# Side-chain edits in a minibinder against a SunI-like domain

The surface covered by the binder was made of several strands and their neighbouring loops, with aliphatic and aromatic side chains lying among polar ones. It belonged to a sublancin immunity protein SunI-like PH domain-containing protein from an unclassified Bacillus.

Target sequence: MTVEIMDNEDFIILKWQLSHIEIPKNDILSIKQDDTYAGDPSATVRLGFPYASTDRLLIETRHDKYLVFTNESPKFLRILQTEVK

Starting sequence of the 87-residue minibinder: GEYATLRIRLEPHVVSSEEYYKLSFEVGGFPRVSFYPKLEDVPYKELEIEIPAEDAEEFMKELFKLFDEMSDEELEEFIRKLLEAAQ

Here is the predicted structure of the unmutated complex.
Amino acid sequence: MTVEIMDNEDFIILKWQLSHIEIPKNDILSIKQDDTYAGDPSATVRLGFPYASTDRLLIETRHDKYLVFTNESPKFLRILQTEVK
Amino acid sequence: GEYATLRIRLEPHVVSSEEYYKLSFEVGGFPRVSFYPKLEDVPYKELEIEIPAEDAEEFMKELFKLFDEMSDEELEEFIRKLLEAAQ
Repeated sequence: MTVEIMDNEDFIILKWQLSHIEIPKNDILSIKQDDTYAGDPSATVRLGFPYASTDRLLIETRHDKYLVFTNESPKFLRILQTEVK
Repeated sequence: GEYATLRIRLEPHVVSSEEYYKLSFEVGGFPRVSFYPKLEDVPYKELEIEIPAEDAEEFMKELFKLFDEMSDEELEEFIRKLLEAAQ
């Protein structure tokens, strides 16, 4: 029951339960940790289960601000930071 | 007594320029849980469920543990039935 992250040539893919979201790599602006338990209220997309997760990652893109609840933030950072413009 | 209201809302939402449904579960004082299913022909709705405030977090944990045991098709059908029962 964790948010999965994958990539292909053009997209970052986030999967969790019924959510399957593709983010164009060229749209990614920044990635940072969010220190709040509930997460940044300005996020337009929320993925993951906050009650069993230690980390909150905020992914800002040209179109949306994604908040990811995860226990695997190093994996997310490793994949996503190569795409930050 | 002390009750919390769990709000379950299905509404339109755009993600990366694509149209989705946003299904959200919210109870005051606790982080909202959201899903973005690709559903068809489902009315937009809101449902409110009263739960004892002291049980709210555990109720949310148990509910989503149940969802994790369902296939995608079973979960979609469950959501459709839950929201069809709402007034």

All structures and changes in binding came from computational modelling, and none was measured. Each variant was made from the best design so far, called the baseline, and compared with it.

## P31R

The P31R variant was predicted to reduce affinity greatly. The binder's loop residue P31 had rested against target Y37, A38, P50 and Y51, with a backbone hydrogen bond to Y51. With arginine, the complex could not be modelled reliably. A long, charged side chain probably suited this largely nonpolar patch less well than a compact ring.

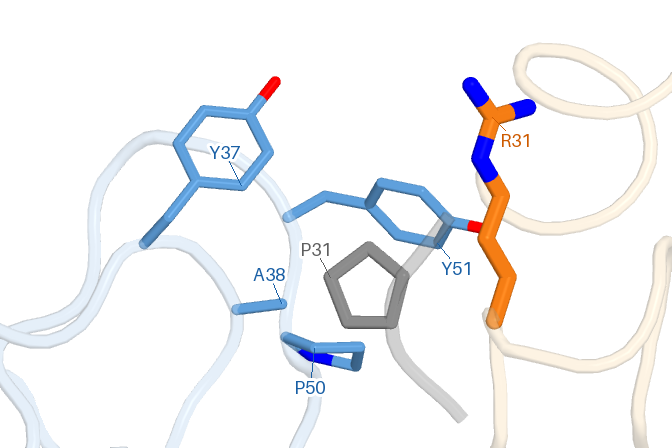
P31R beside target Y37, A38, P50 and Y51, with the old side chain in gray, the new one in orange and target residues in blue. Here and below, any dashes link polar atoms that lie close in one sampled model; the description keeps to bonds found in a majority of the models.

## S34N

Following S34N, the binder was predicted to bind more strongly. In the binder's third strand, serine had only grazed target W16 and R46, whereas asparagine lay against R46. Binder P31 and F67 gained backbone hydrogen bonds to target R46 and Q17, respectively, although binder P37 drew away from target L18. The longer side chain may have helped seat the strand. This variant became the baseline.

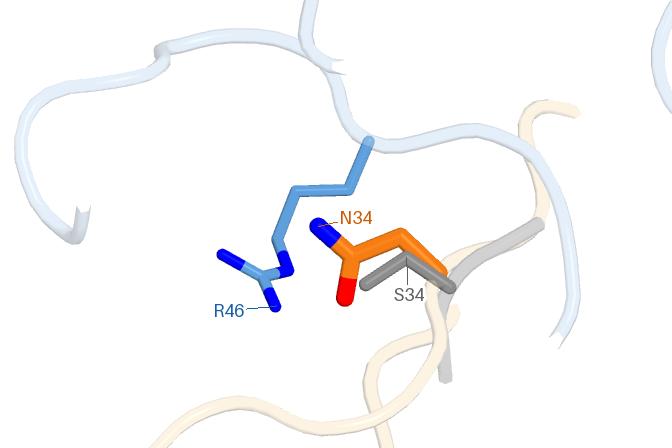
S34N beside target R46.

## V14A

Modelled with the target, the V14A variant seemed no different as a binder. Both valine and alanine, in the binder's first strand, made only marginal contact with target D64, so there was probably little to lose. The baseline stood.

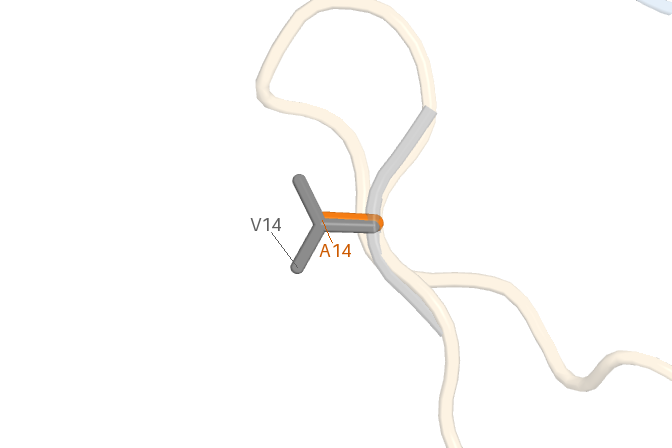
V14A, with no target residue close enough to be drawn.

## D68W and D72L

Together, D68W and D72L lowered predicted affinity and were discarded. In the binder's first helix, D68 had hydrogen-bonded to the backbone of target M1 and touched M1 and F49; tryptophan kept only the contact with M1, without the bond. In the second helix, L72 retained aspartate's contact with target L18 but not Q17. Binder F67 also lost its bond to target Q17. Lost polar interactions may explain the decline, but neither edit was tested alone.

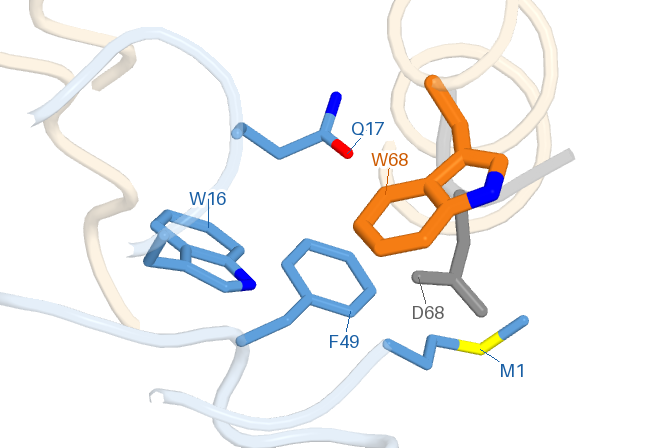
D68W among target M1, W16, Q17 and F49.

## R32Y and D72E

With R32Y and D72E, the binder was expected to bind more weakly. Binder loop residue R32 had hydrogen-bonded to target Y51, while tyrosine simply leaned on it. Glutamate at binder position 72 scarcely reached target Q17 and L18, which aspartate had contacted. Either edit could have been responsible, and neither was kept.

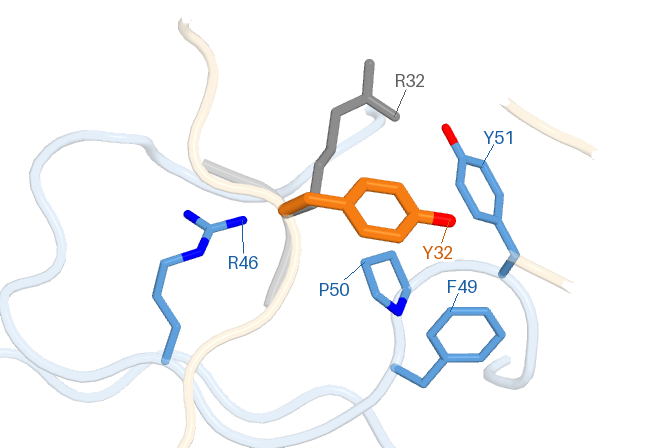
R32Y near target R46, F49, P50 and Y51.

## R32I

The modelled R32I variant appeared to bind about as well as the baseline, which was retained. Isoleucine gave up the hydrogen bond to target Y51 but still touched that residue, and its backbone bonded to target R46. Arginine's bond therefore seemed dispensable, at least when other contacts replaced it.

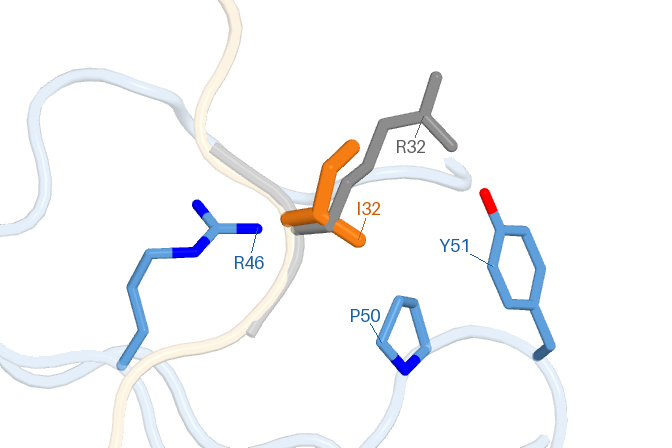
R32I near target R46, P50 and Y51.

## F35D

F35D caused a large fall in predicted affinity and was rejected. From the binder's third strand, F35 had covered target W16, Q17 and L18. The aspartate variant yielded no dependable binding arrangement. The edit likely removed a broad hydrophobic contact and placed a charge where it would be costly to shield from water.

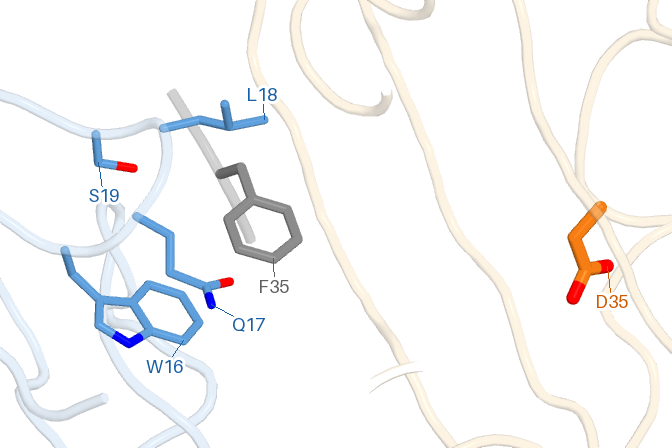
F35D laid onto the earlier design's pose, beside target W16, Q17, L18 and S19.

## I79R

After I79R, computed binding was far weaker, and the baseline stood. Both side chains, in the binder's second helix, only brushed target L18, so direct contacts did not explain the result. Elsewhere, binder P31 shifted from target R46 towards Y37 and A38. Arginine may have disturbed the binder's own hydrophobic packing.

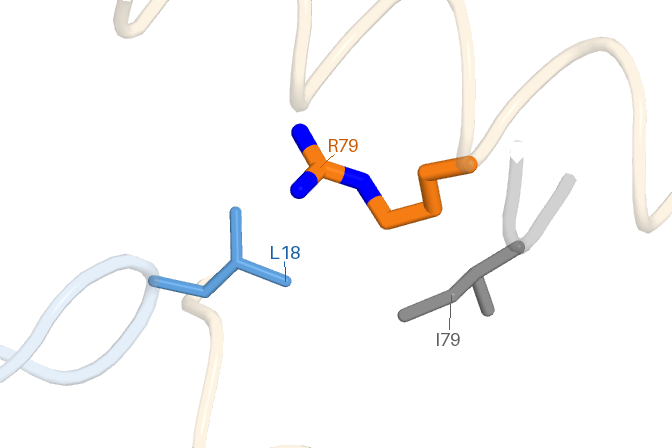
I79R near target L18.

## K61F

In the model, the K61F variant seemed neither a stronger nor a weaker binder. Lysine in the binder's first helix already lay against target Y51, and phenylalanine did the same. Lysine's hydrocarbon stem may have supplied all the surface needed, and it was retained.

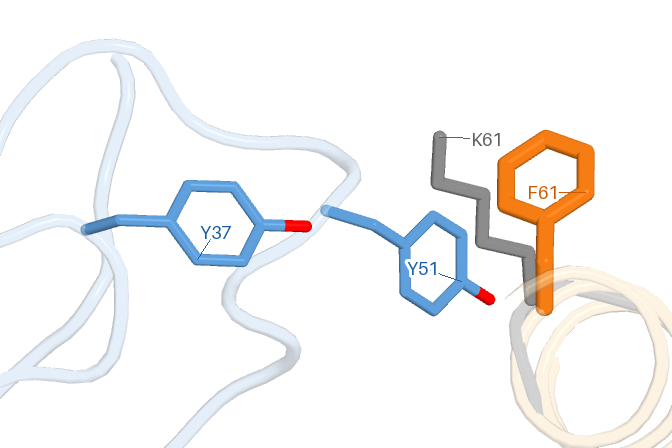
K61F near target Y37 and Y51.

## P37G

P37G was predicted to reduce affinity sharply and was not kept. At this binder loop position, proline and glycine alike hardly met target L18. Other contacts shifted, however: binder V15 left target I21, and the hydrogen bond to the backbone of target H20 passed from binder Y20 to the backbone of binder Y36. Glycine's flexibility may have loosened a loop that proline had held in shape.

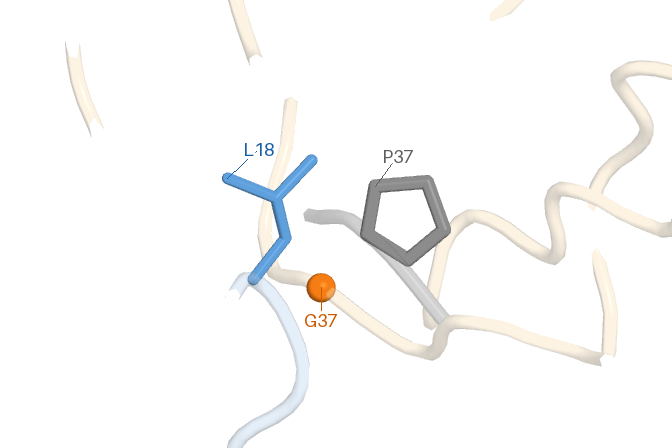
P37G near target L18.

## R32T and M70I

Following R32T and M70I, the binder was expected to bind about as strongly as before. Threonine lost arginine's hydrogen bond to target Y51 and only skimmed target R46 and P50, while the backbone of binder P31 switched its bond from R46 to Y51. Binder loop position 70 remained at the fringe of target Q17 with either side chain. The rearranged contacts may have offset one another, and the baseline was unchanged.

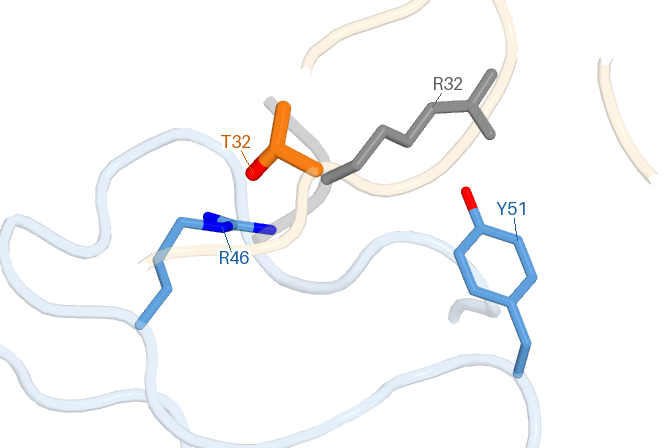
R32T near target R46 and Y51.

## Y36A

The modelled Y36A variant was a far weaker binder and was discarded. Binder loop residue Y36 had nestled among target S19, I21, V45 and L47, bonding through its own backbone to S19 and through its side chain to the backbone of R46. With alanine, no reliable complex emerged. A methyl group presumably could replace neither the ring's bulk nor the hydroxyl's bond.

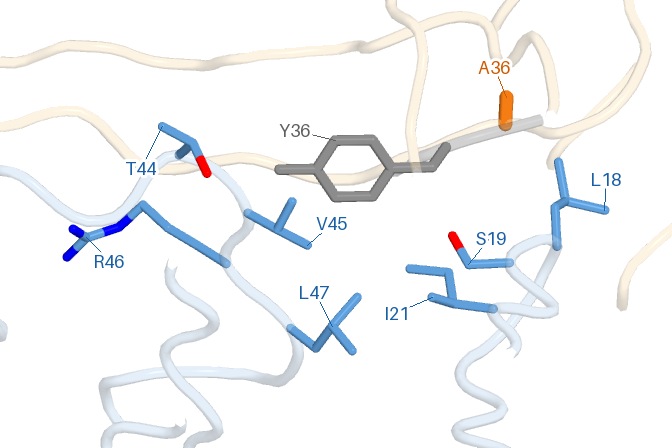
Y36A among target L18, S19, I21, T44, V45, R46 and L47.

## L75I

L75I was roughly neutral for predicted affinity and was not adopted. In the binder's second helix, leucine had touched target Q17 and L18, and isoleucine kept only L18. Preserving that hydrophobic contact may have been enough. Binder P31 also lost its bond to target R46, so that loss alone was unlikely to explain the declines with I79R and P37G, which shared it.

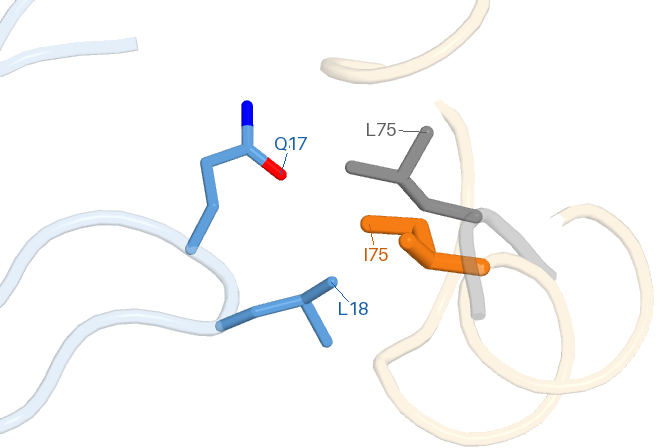
L75I near target Q17 and L18.

## P37F and F64A

With P37F and F64A, computed binding was weaker, so the baseline remained. Phenylalanine at binder position 37 reached target L18 more fully than proline had. In the first helix, alanine kept F64's contact with target F49 but not Y51, and binder Y36 lost some contact with target S19. Reduced loop rigidity or the missing ring at position 64 could each have contributed.

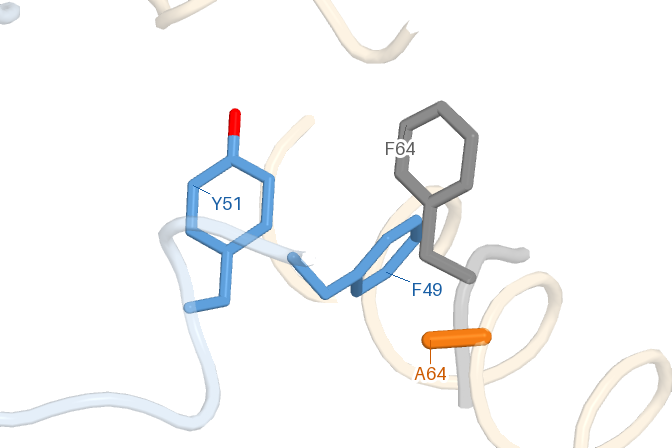
F64A near target F49 and Y51.

## V15I

Modelled in the complex, the V15I variant seemed a stronger binder and became the baseline. In the binder's first strand, isoleucine met the same target residues as valine: I21, V45 and Y66. Its extra carbon probably filled this hydrophobic site more snugly while keeping the branched shape that suits a strand. The gain came even though binder F64 lost contact with target Y51.

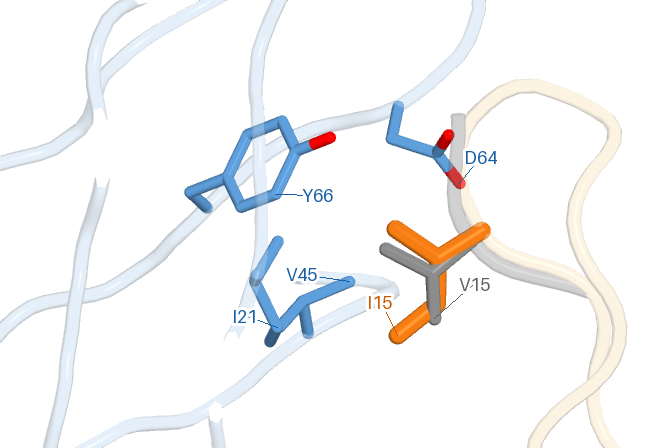
V15I among target I21, V45, D64 and Y66.

## R32P and D68E

Together, R32P and D68E enhanced predicted affinity and were carried forward. In this baseline, binder R32 only skirted target R46 and P50, whereas proline settled against R46. Glutamate preserved aspartate's hydrogen bond to the backbone of target M1 but lost contact with F49. Binder F30 gained contact with target Y51, and binder P31 with target Y37 and A38. Proline may have stiffened the loop and relieved repulsion between the arginines, although isoleucine had removed the same charge without benefit. The credit could not be assigned to either edit.

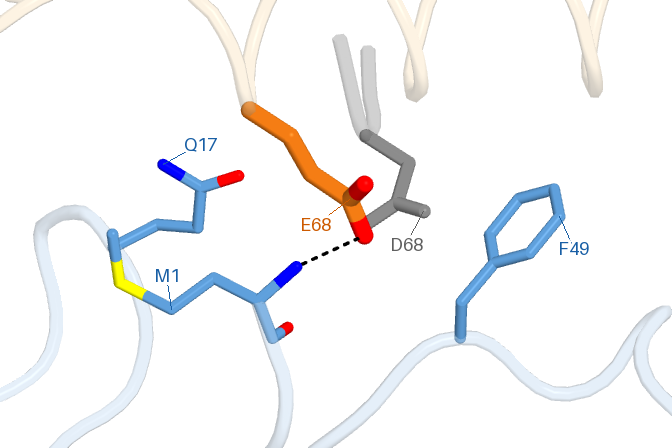
D68E near target M1, Q17 and F49.

## The resulting design

The best design combined V15I, R32P, S34N and D68E. It was predicted to bind far better than the starting design, with a confidently modelled interface.

Final sequence: GEYATLRIRLEPHVISSEEYYKLSFEVGGFPPVNFYPKLEDVPYKELEIEIPAEDAEEFMKELFKLFEEMSDEELEEFIRKLLEAAQ

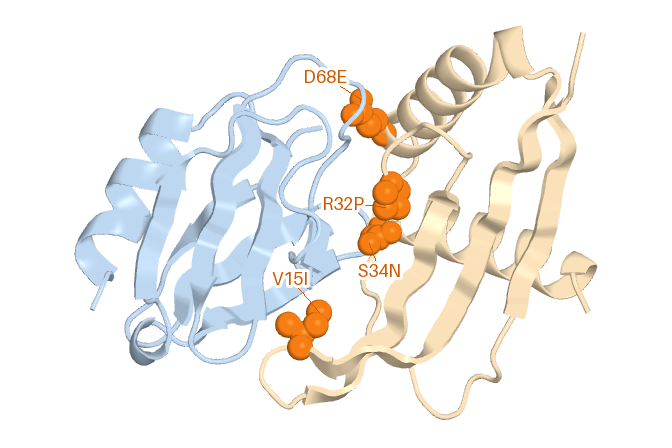
The whole final complex, with the target in pale blue, the binder in pale orange and side chains that differ from the start as orange spheres.

## What the target wants from a binder

The predictions favored aromatic side chains at binder positions 35 and 36: phenylalanine over target W16, Q17 and L18, and tyrosine among target I21, V45 and L47, where it could also bond to the backbone of R46. They favored proline at binder position 31, against target Y37, A38 and P50, and isoleucine over valine at position 15, against target I21, V45 and Y66. Asparagine was preferred to serine at position 34, although its contact with target R46 was not evident in the final model.

Proline at binder position 32 and glutamate at 68 were favored as a pair, the latter keeping a hydrogen bond to target M1. Binder positions 14, 61 and 75 tolerated the replacements tried.

The predictions argued against arginine at binder position 31, aspartate at 35 and alanine at 36. They also disfavored glycine at 37 and arginine at 79, where the original proline and isoleucine scarcely touched the target but may have maintained the binder's shape.